Nanobody variants against a DUF6950 protein from Moritella viscosa

Target, a DUF6950 domain-containing protein (possibly just one domain of it): MTRIEKEIKLVKLTNELLGKSFQKGITDCNIIGVSVIDLFLGTDYLSAIKGKYTTYKAGGALGQEQVGYSRISELLDDVAAEITIEQMTVGDLMIQKHRTYDSVVVCLGLQFLTSDITEKRVKLVAYDYQDLDDVIVFRL

Starting binder, a 115-residue nanobody (VHH): QVQLQESGGGLVQPGGSLRLSCAASGSVSEILFMGWYRQPPGKQREWVATIRRKGILKYADSVKGRFAISRDNAKNTVYLQMNDLKPEDTAVYYCNARTLHGQSWGQGTQVTVSS

Modelled complex:
């Protein structure tokens, strides 16, 4: 799949997700991140986890048991290329690792597709890269 | 496809040791990681240990400090060294390999820890 084809499919996915209510295991940022991985790589990691957990701890345990990854960053380490934040463009995934879970956003250029419990919706946000610490960028 | 063959299971007393082996053949260049799961009697299969392509090791809490996973790349073989074995380690142990689009499983090897 060409990069342009990936970007077109990403726009369609984004339009389907924008404005949906936040719900762990359905529309959380890890579910969104895995959706992009499956879309770009033609995989089906999502079926093992979507709709099957209500806490991040349970989601990690389920991923470990069903597909062998407890965090999305582990999967990305194996299937994606790590790039610099300066190289980041549409379709790249930006990860912030926490002690027991990963935060995931999808780059759409100047804005990022995210899902946040505070905002309770899937939405677009802008980031100031100068304020970001401990982030890793992956290209599928 | 990837084919997996386990060996090294058996009967051992509590506190004893065993070393399991898993030889991979076929499309071995497609393997992202290999590891071990186990299915205790009457229970669901559970993850035990993983060795990723880059050499990163990961263990279930119940086996940390007692089990060690390792790999011989020349032989495409992964090992599970099991020390200080306990009755709760009794299970069928399955070798597992992950590829981008799926997983492969061995047929399993029985480990029984009993006095």
């Amino acid at each position: 799949m060409t990069r342009i084809e990936k970007e077109i499919k990403l726009v369609k996915l984004t339009n389907e997700l924008l404005g949906k209510s936040f719900q762990k295991g359905i529309t959380d940022c890890n579910i969104i991140g895995v959706s992009v991985i499956d879309l770009f790589l033609g995989t089906d990691y999502l079926s093992a986890i979507k709709g099957k957990y209500t806490t991040y701890k349970a989601g990690g345990a389920l991923g470990q048991e069903q597909v062998g990854y407890s965090r999305i960053s582990e999967l990305l380490d194996d299937v994606a290329a790590e790039i610099t934040i300066e190289q980041m463009t549409v379709g790249d995934l930006m990860i912030q690792k926490h002690r027991t879970y990963d935060s995931v956003v999808v780059c759409l250029g100047l804005q990022f597709l995210t899902s946040d419990i505070t905002e309770k919706r899937v939405k677009l946000v802008a980031y100031d890269y100068q304020d970001l610490d401990d982030v890793i960028v992956f290209r599928l | 496809q990837v084919q997996l063959q386990e060996s090294g299971g058996g009967l051992v007393q509590p506190g004893g040791s065993l070393r399991l082996s898993c030889a991979a053949s076929g499309s071995v260049s497609e393997i992202l990681f290999m590891g071990w799961y186990r299915q205790p009697p009457g229970k669901q299969r559970e993850w035990v240990a993983t060795i990723r392509r880059k050499g990163i090791l990961k263990y279930a809490d119940s086996v940390k400090g007692r089990f060690a996973i390792s790999r011989d790349n020349a032989k495409n073989t992964v090992y599970l060294q099991m020390n200080d074995l306990k009755p709760e380690d009794t299970a069928v142990y399955y070798c597992n390999a992950r590829t981008l689009h799926g997983q492969s499983w061995g047929q399993g090897t029985q480990v029984t820890v009993s006095s």

The target's site combines helical residues (Leu41, Tyr45, Gln64 to Val67, Glu74, Asp77 to Val79) with loop residues (Gly42, Thr43, Gly68 to Ser70). The binder's CDR2 faces the acidic Glu74, Asp77 and Asp78, while CDR1 rests on Gly68 and Tyr69. CDR3 reaches from Thr43 to Val67, and the framework meets Gln64 and Glu65.

All structures and outcomes here come from computed predictions, not measurements. Numbering is sequential along each chain, not an antibody scheme. Swaps are always in the binder, and each mutant is built on and compared with the current lead, initially the starting nanobody.

Mutant 1 changes arginine 98 to glutamine. In CDR3, Arg98 lies against target Val67 and hydrogen-bonds to its backbone. The computed verdict is a large loss in affinity. No reliable binding pose emerges. Glutamine is shorter and uncharged, so it may be unable to reproduce arginine's hold on the backbone.

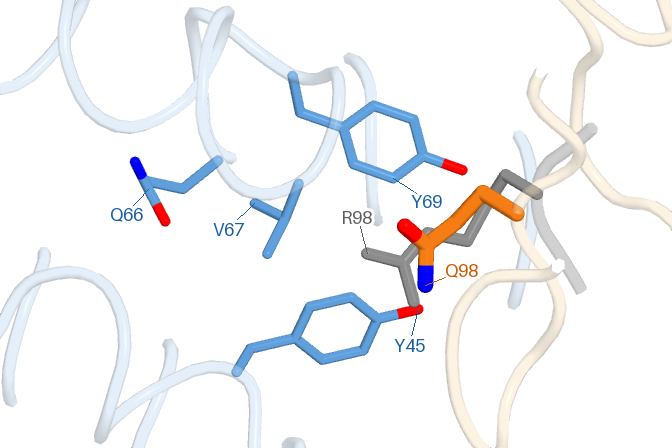
Arginine 98 to glutamine near target Tyr45, Gln66, Val67 and Tyr69, with the old side chain gray, the new one orange and target residues blue. Throughout, dashed lines are the polar contacts of just the one model drawn; the description keeps to bonds found in a majority of the models.

Mutant 2 changes phenylalanine 33 to tyrosine, arginine 52 to lysine and threonine 99 to valine. Phe33 rests on target Gly68 and Tyr69, and Thr99 grazes Tyr45. Arg52 lies along Glu74, bonds to its backbone and forms salt bridges with Asp77 and Asp78. This binder is predicted to bind more weakly than the current lead, and its placement is uncertain. Lysine may bridge the acidic residues less well than arginine's broad guanidinium group, but any of the swaps could be responsible.

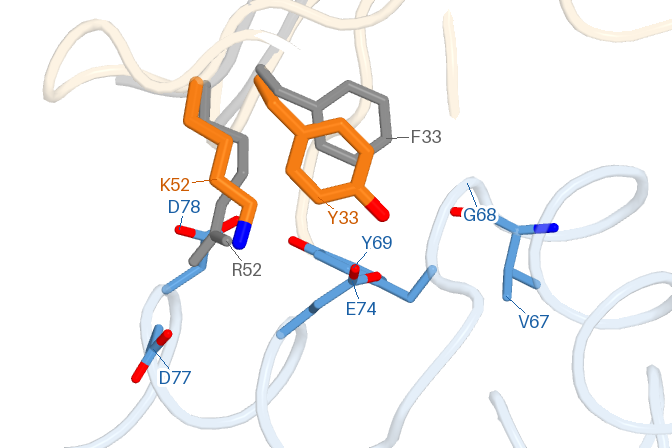
Arginine 52 to lysine and phenylalanine 33 to tyrosine, overlaid on the lead's pose near target Gly68, Tyr69, Glu74, Asp77 and Asp78.

Mutant 3 changes phenylalanine 33 to leucine, replacing the CDR1 ring that covers target Gly68 and Tyr69. The swap is expected to improve binding greatly, and this mutant becomes the current lead. Leu33 keeps the Tyr69 contact, while binder Arg98 now touches Gly68 and adds hydrogen bonds to the Glu65 and Gln66 backbone. Binder Leu100 and Gln103 lose their backbone bonds with Tyr45 and Gln66, respectively. A smaller hydrophobic side chain plausibly lets the surfaces settle together better.

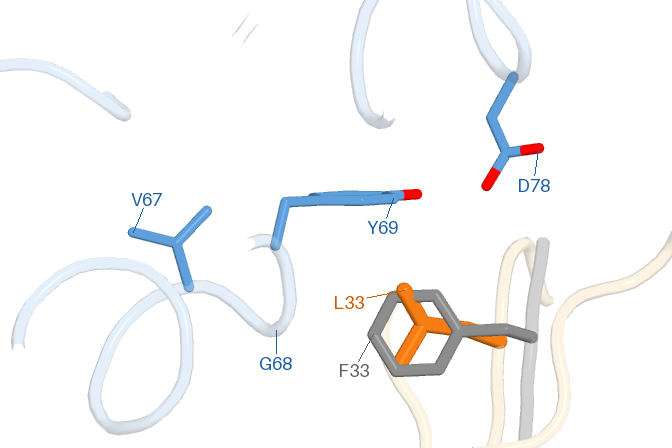
Phenylalanine 33 to leucine beside target Val67, Gly68, Tyr69 and Asp78.

Mutant 4 changes lysine 54 to leucine, arginine 98 to leucine and leucine 100 to phenylalanine. Lys54 pairs with target Asp77, Arg98 bonds to the backbone from Glu65 to Val67, and Leu100 nestles against Thr43 and Val79. In the model, the combination seems strongly unfavorable to binding and yields no dependable pose. Leucine can make neither a salt bridge nor side-chain hydrogen bonds, a likely cost at both 54 and 98, though the swaps cannot be separated.

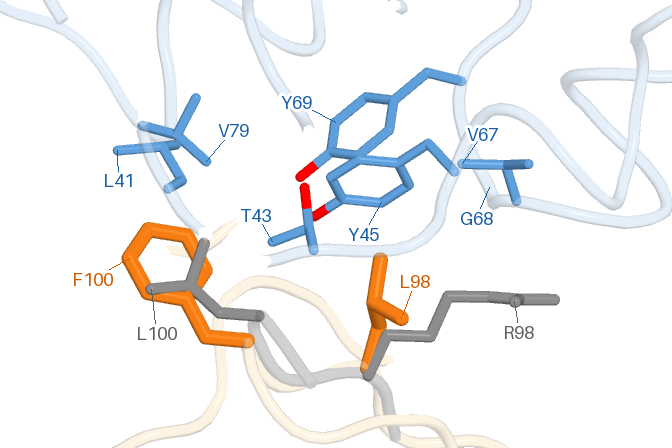
Leucine 100 to phenylalanine and arginine 98 to leucine, overlaid on the lead's pose near target Thr43, Tyr45, Val67 and Val79.

Mutant 5 changes leucine 33 to tyrosine, lysine 58 to threonine and arginine 98 to threonine. Leu33 touches target Tyr69, and Arg98 holds the backbone around Gln66. Lys58 hydrogen-bonds to Gln64 and Ser70 and pairs with Glu74. Predicted binding is impaired. The nanobody docks elsewhere, with Tyr33 against target Asp128, Tyr129 and Leu132, Thr58 bonded to Tyr129, and Thr98 brushing Tyr127. Losing two long, positive side chains may leave too little to hold the original site.

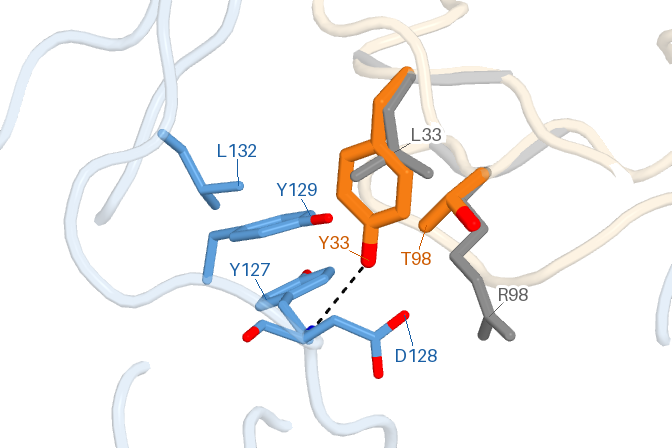
Leucine 33 to tyrosine and arginine 98 to threonine, with the lead overlaid on the mutant's pose near target Tyr127, Asp128, Tyr129 and Leu132.

Mutant 6 changes arginine 98 to tryptophan. Besides its backbone bonds, Arg98 lies against target Val67 and Gly68. The prediction here is a steep drop in affinity. Trp98 still touches Val67 but makes none of the hydrogen bonds, and binder His101 loses its bond to the Gly42 backbone. Bulk and packing apparently cannot replace arginine's polar tip.

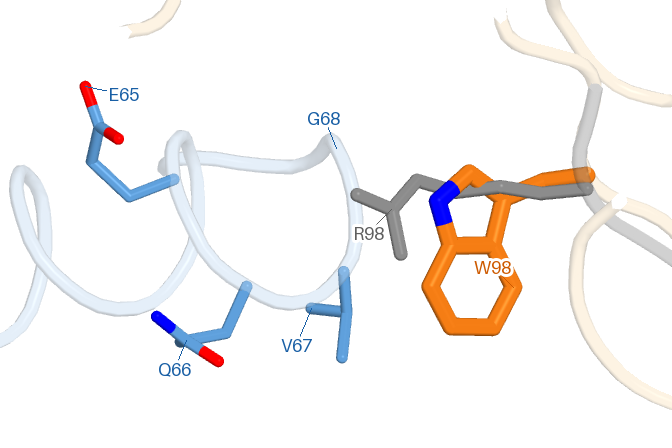
Arginine 98 to tryptophan beside target Glu65, Gln66, Val67 and Gly68.

Mutant 7 changes arginine 98 to glutamine, now alongside Leu33, where Arg98 bonds to the target backbone from Glu65 to Val67. This binder is modelled as binding far more weakly than the current lead, without a settled pose. These target residues lie at the end of a helix, where exposed carbonyls often welcome a positive group, which may be why a neutral amide falls short in both backgrounds.

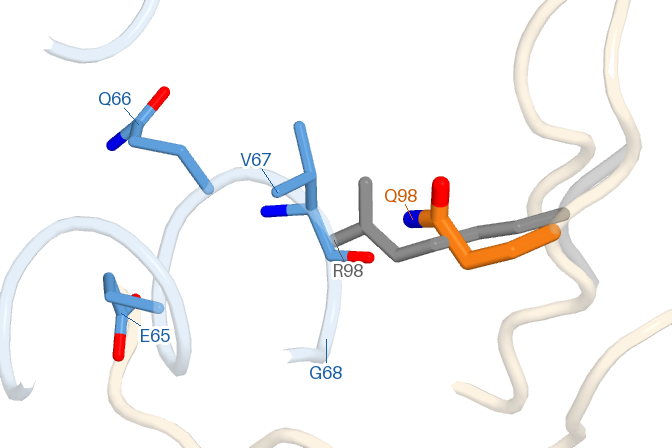
Arginine 98 to glutamine beside target Glu65, Gln66, Val67 and Gly68.

Mutant 8 changes leucine 32 to lysine, arginine 52 to lysine and arginine 98 to serine. Leu32 only skims target Tyr45, Tyr69, Asp78 and Val79. Arg52 engages the acidic patch, and Arg98 the backbone around Gln66. The set is expected to weaken binding severely, and no trustworthy complex results. Losing Arg98 could be enough to explain this, so little can be concluded about either lysine.

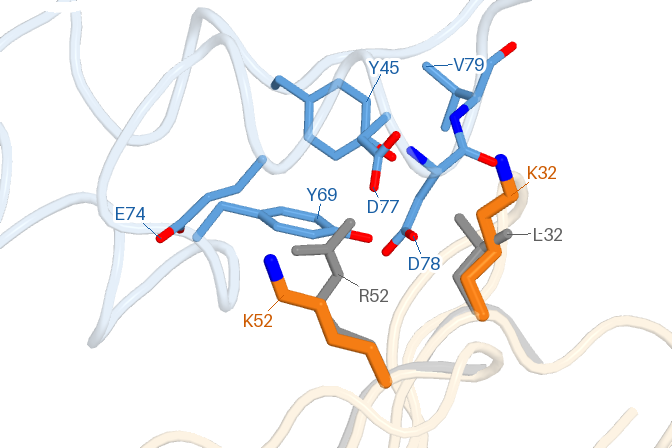
Arginine 52 to lysine and leucine 32 to lysine, overlaid on the lead's pose near target Tyr45, Tyr69, Glu74, Asp77, Asp78 and Val79.

Mutant 9 changes glycine 102 to alanine, at a CDR3 position with no lasting target contact. The swap seems inconsequential for predicted binding, so the current lead stays. Ala102 also stays clear of the target. Binder Thr50 gains a hydrogen bond to Gln64, while Arg98 gives up its Glu65 bond and Gly68 contact, suggesting that those are dispensable or compensated.

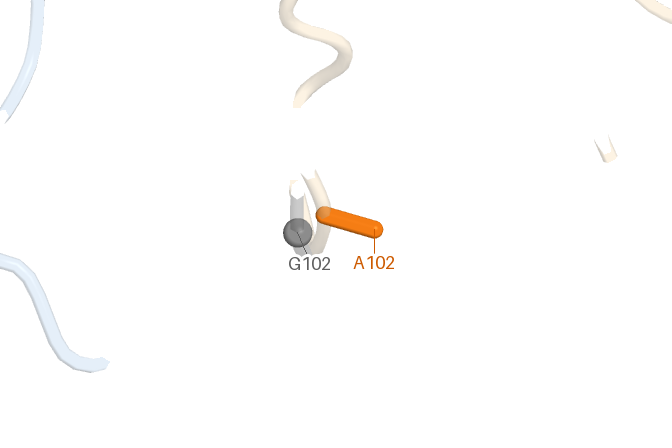
Glycine 102 to alanine, with no target residue near enough to draw.

Mutant 10 changes lysine 58 to arginine, leucine 100 to glycine and histidine 101 to leucine. Lys58 engages target Gln64, Ser70 and Glu74, Leu100 sits on Thr43 and Val79, and His101 bonds to the Gly42 backbone. Computed binding is badly impaired. Arg58 keeps Ser70 and the Glu74 salt bridge but loses Gln64. Gly100 only grazes Thr43 and Tyr45, and Leu101 touches Thr43 without the Gly42 bond. A looser CDR3 tip is a plausible cause, though no swap is isolated.

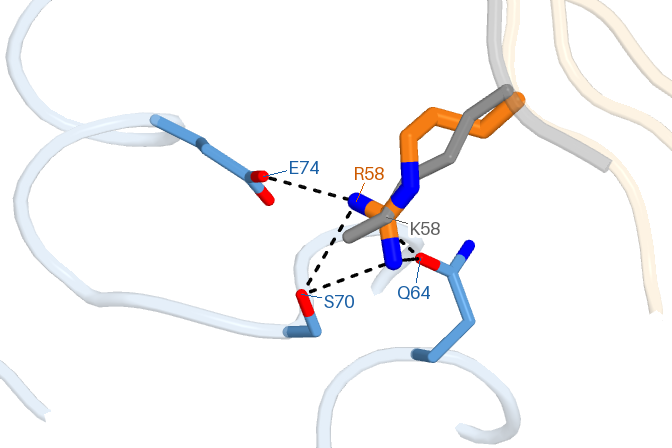
Lysine 58 to arginine beside target Gln64, Ser70 and Glu74.

Mutant 11 changes leucine 32 to phenylalanine, leucine 33 to glutamate and lysine 54 to arginine. Leu32 lightly touches the site, Leu33 rests on target Tyr69, and Lys54 pairs with Asp77. The likely result, by prediction, is a major loss in affinity. The binder relocates, putting Phe32 on target Tyr127 and Leu132 and Arg54 on Asp131 and Asp133, while Glu33 finds no stable partner. A carboxylate may be unwelcome at a hydrophobic contact near Asp78, but the other swaps could contribute.

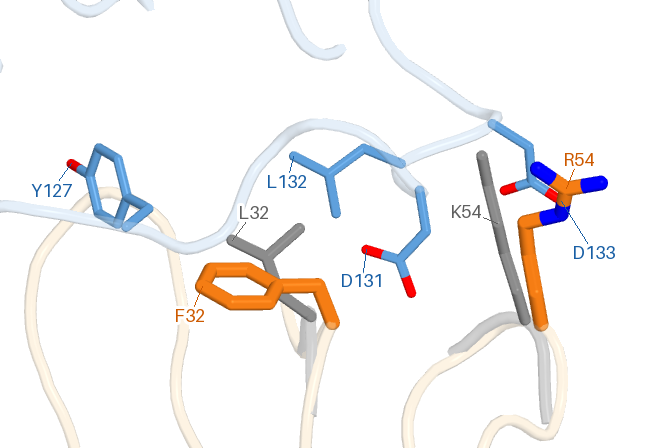
Lysine 54 to arginine and leucine 32 to phenylalanine, with the lead overlaid on the mutant's pose near target Tyr127, Asp131, Leu132 and Asp133.

Mutant 12 changes leucine 33 to valine, at the contact with target Tyr69. This binder is predicted to bind more weakly than the current lead. Val33 still touches Tyr69, and binder Arg52 now does too, so lost contacts do not explain the result. Perhaps leucine fits a space that valine underfills and phenylalanine crowds.

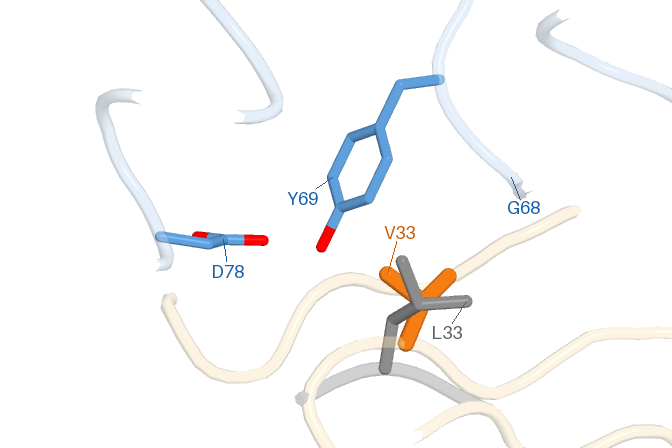
Leucine 33 to valine beside target Gly68, Tyr69 and Asp78.

Mutant 13 changes arginine 98 to isoleucine, replacing the side chain that bonds to the target backbone from Glu65 to Val67. The swap is expected to weaken binding sharply, and the model finds no convincing placement. Isoleucine is shorter and has no side-chain hydrogen-bond donor, which fits a need for reach and positive charge here.

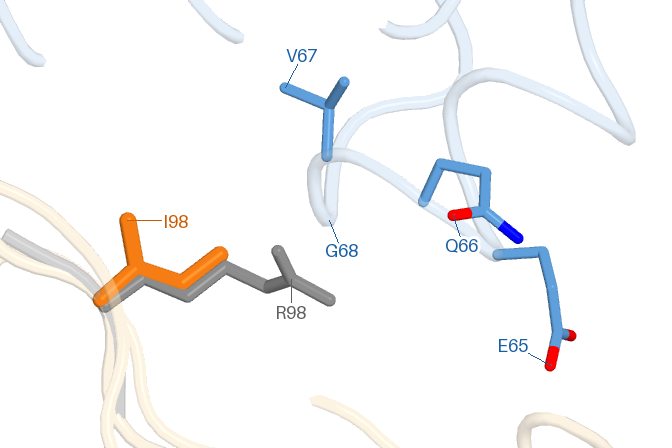
Arginine 98 to isoleucine, overlaid on the lead's pose near target Glu65, Gln66, Val67 and Gly68.

Mutant 14 changes arginine 52 to tyrosine. Arg52 bonds to the backbone of target Glu74 and forms salt bridges with Asp77 and Asp78. This swap appears highly unfavorable to modelled binding. The pose shifts, leaving Tyr52 against target Asp131 and Leu132. Tyrosine cannot pair with the aspartates by charge, and this lone swap suggests that Arg52 helps fix where the nanobody docks.

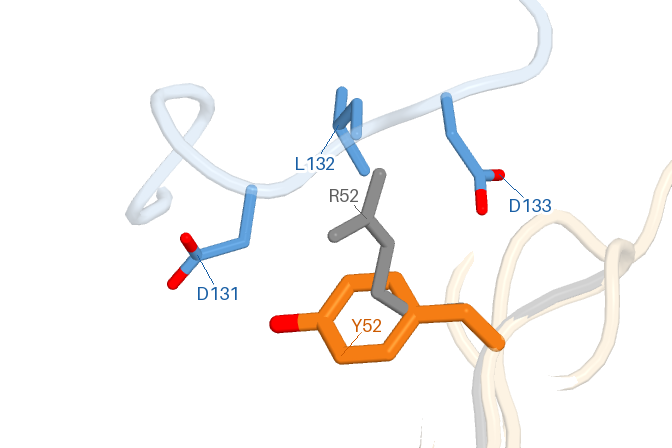
Arginine 52 to tyrosine, with the lead overlaid on the mutant's pose near target Asp131, Leu132 and Asp133.

Mutant 15 changes methionine 34 to threonine, leucine 100 to glutamate and glycine 102 to glutamate. Leu100 lies on target Thr43 and Val79, while the other two have no persistent target contact. Predicted binding is improved, and this mutant becomes the current lead with all three swaps. Glu100 rests against Leu41, and its backbone bonds to Tyr45. Binder His101 moves its hydrogen bond from the Gly42 backbone to that of Leu41, and Arg98 lets go of Glu65 and Gly68. Thr34 and Glu102 remain off the interface. The CDR3 tip may be better seated, but no single swap can be credited.

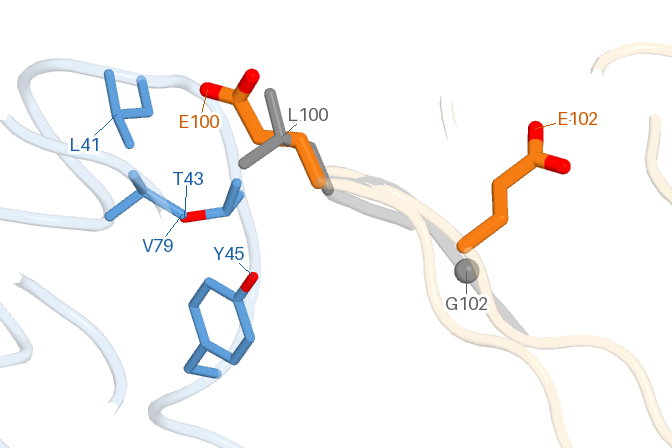
Leucine 100 to glutamate and glycine 102 to glutamate near target Leu41, Thr43, Tyr45 and Val79.

Mutant 16 changes glutamate 100 to phenylalanine. Glu100 touches target Leu41 and bonds through its own backbone to Tyr45. The prediction is a heavy loss in affinity, with no well-defined pose. A rigid ring may be too bulky for a spot that accommodates both leucine and glutamate.

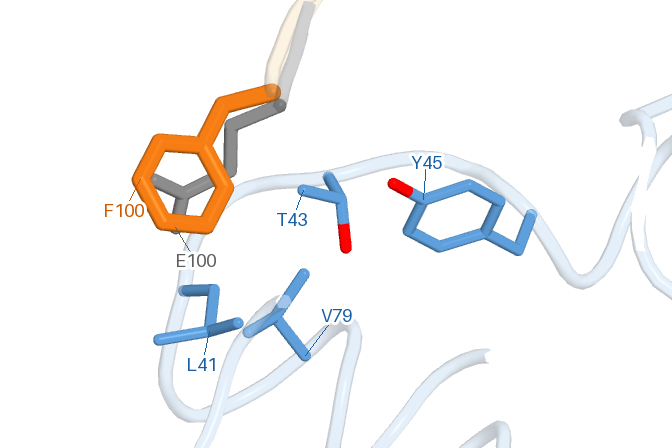
Glutamate 100 to phenylalanine, overlaid on the lead's pose near target Leu41, Thr43, Tyr45 and Val79.

The best design overall is mutant 15, carrying Leu33, Thr34, Glu100 and Glu102. It is predicted to bind far better than the starting nanobody, with moderate confidence in the modelled interface.

Final sequence: QVQLQESGGGLVQPGGSLRLSCAASGSVSEILLTGWYRQPPGKQREWVATIRRKGILKYADSVKGRFAISRDNAKNTVYLQMNDLKPEDTAVYYCNARTEHEQSWGQGTQVTVSS

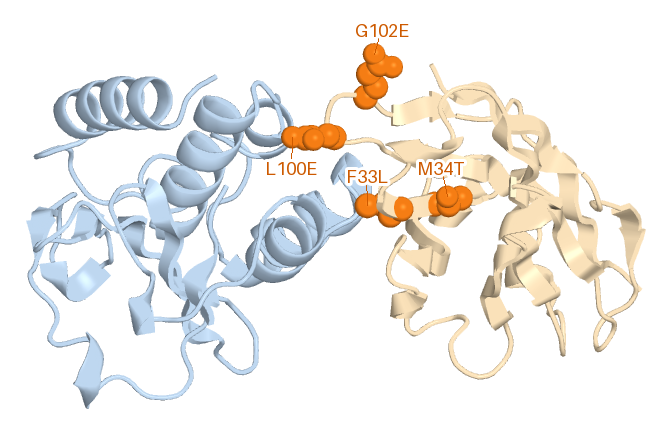
The whole final complex, with the target pale blue, the binder pale orange and side chains that differ from the start as orange spheres.

Against this target, the predictions favor arginine at binder position 98, bonding to the Gln66 and Val67 backbone, and at 52, bridging Asp77 and Asp78. They favor leucine at 33, against Tyr69, over phenylalanine or valine. Lys54 and Lys58 add salt bridges to Asp77 and Glu74, though neither was changed alone. Framework Tyr37 and Trp47 hold Gln64 and Glu65 but were never varied.

At the CDR3 tip, the favored arrangement has Glu100 and His101 against target Leu41, Thr43 and Tyr45, with no evidence that the glutamate's charge itself matters. Position 102 tolerates change. The predictions argue against neutral replacements for either arginine, phenylalanine at 100 and, less certainly, glycine at 100 or glutamate at 33. Every mutant that moves to the patch from target Tyr127 to Asp133 is predicted to bind more weakly than its lead.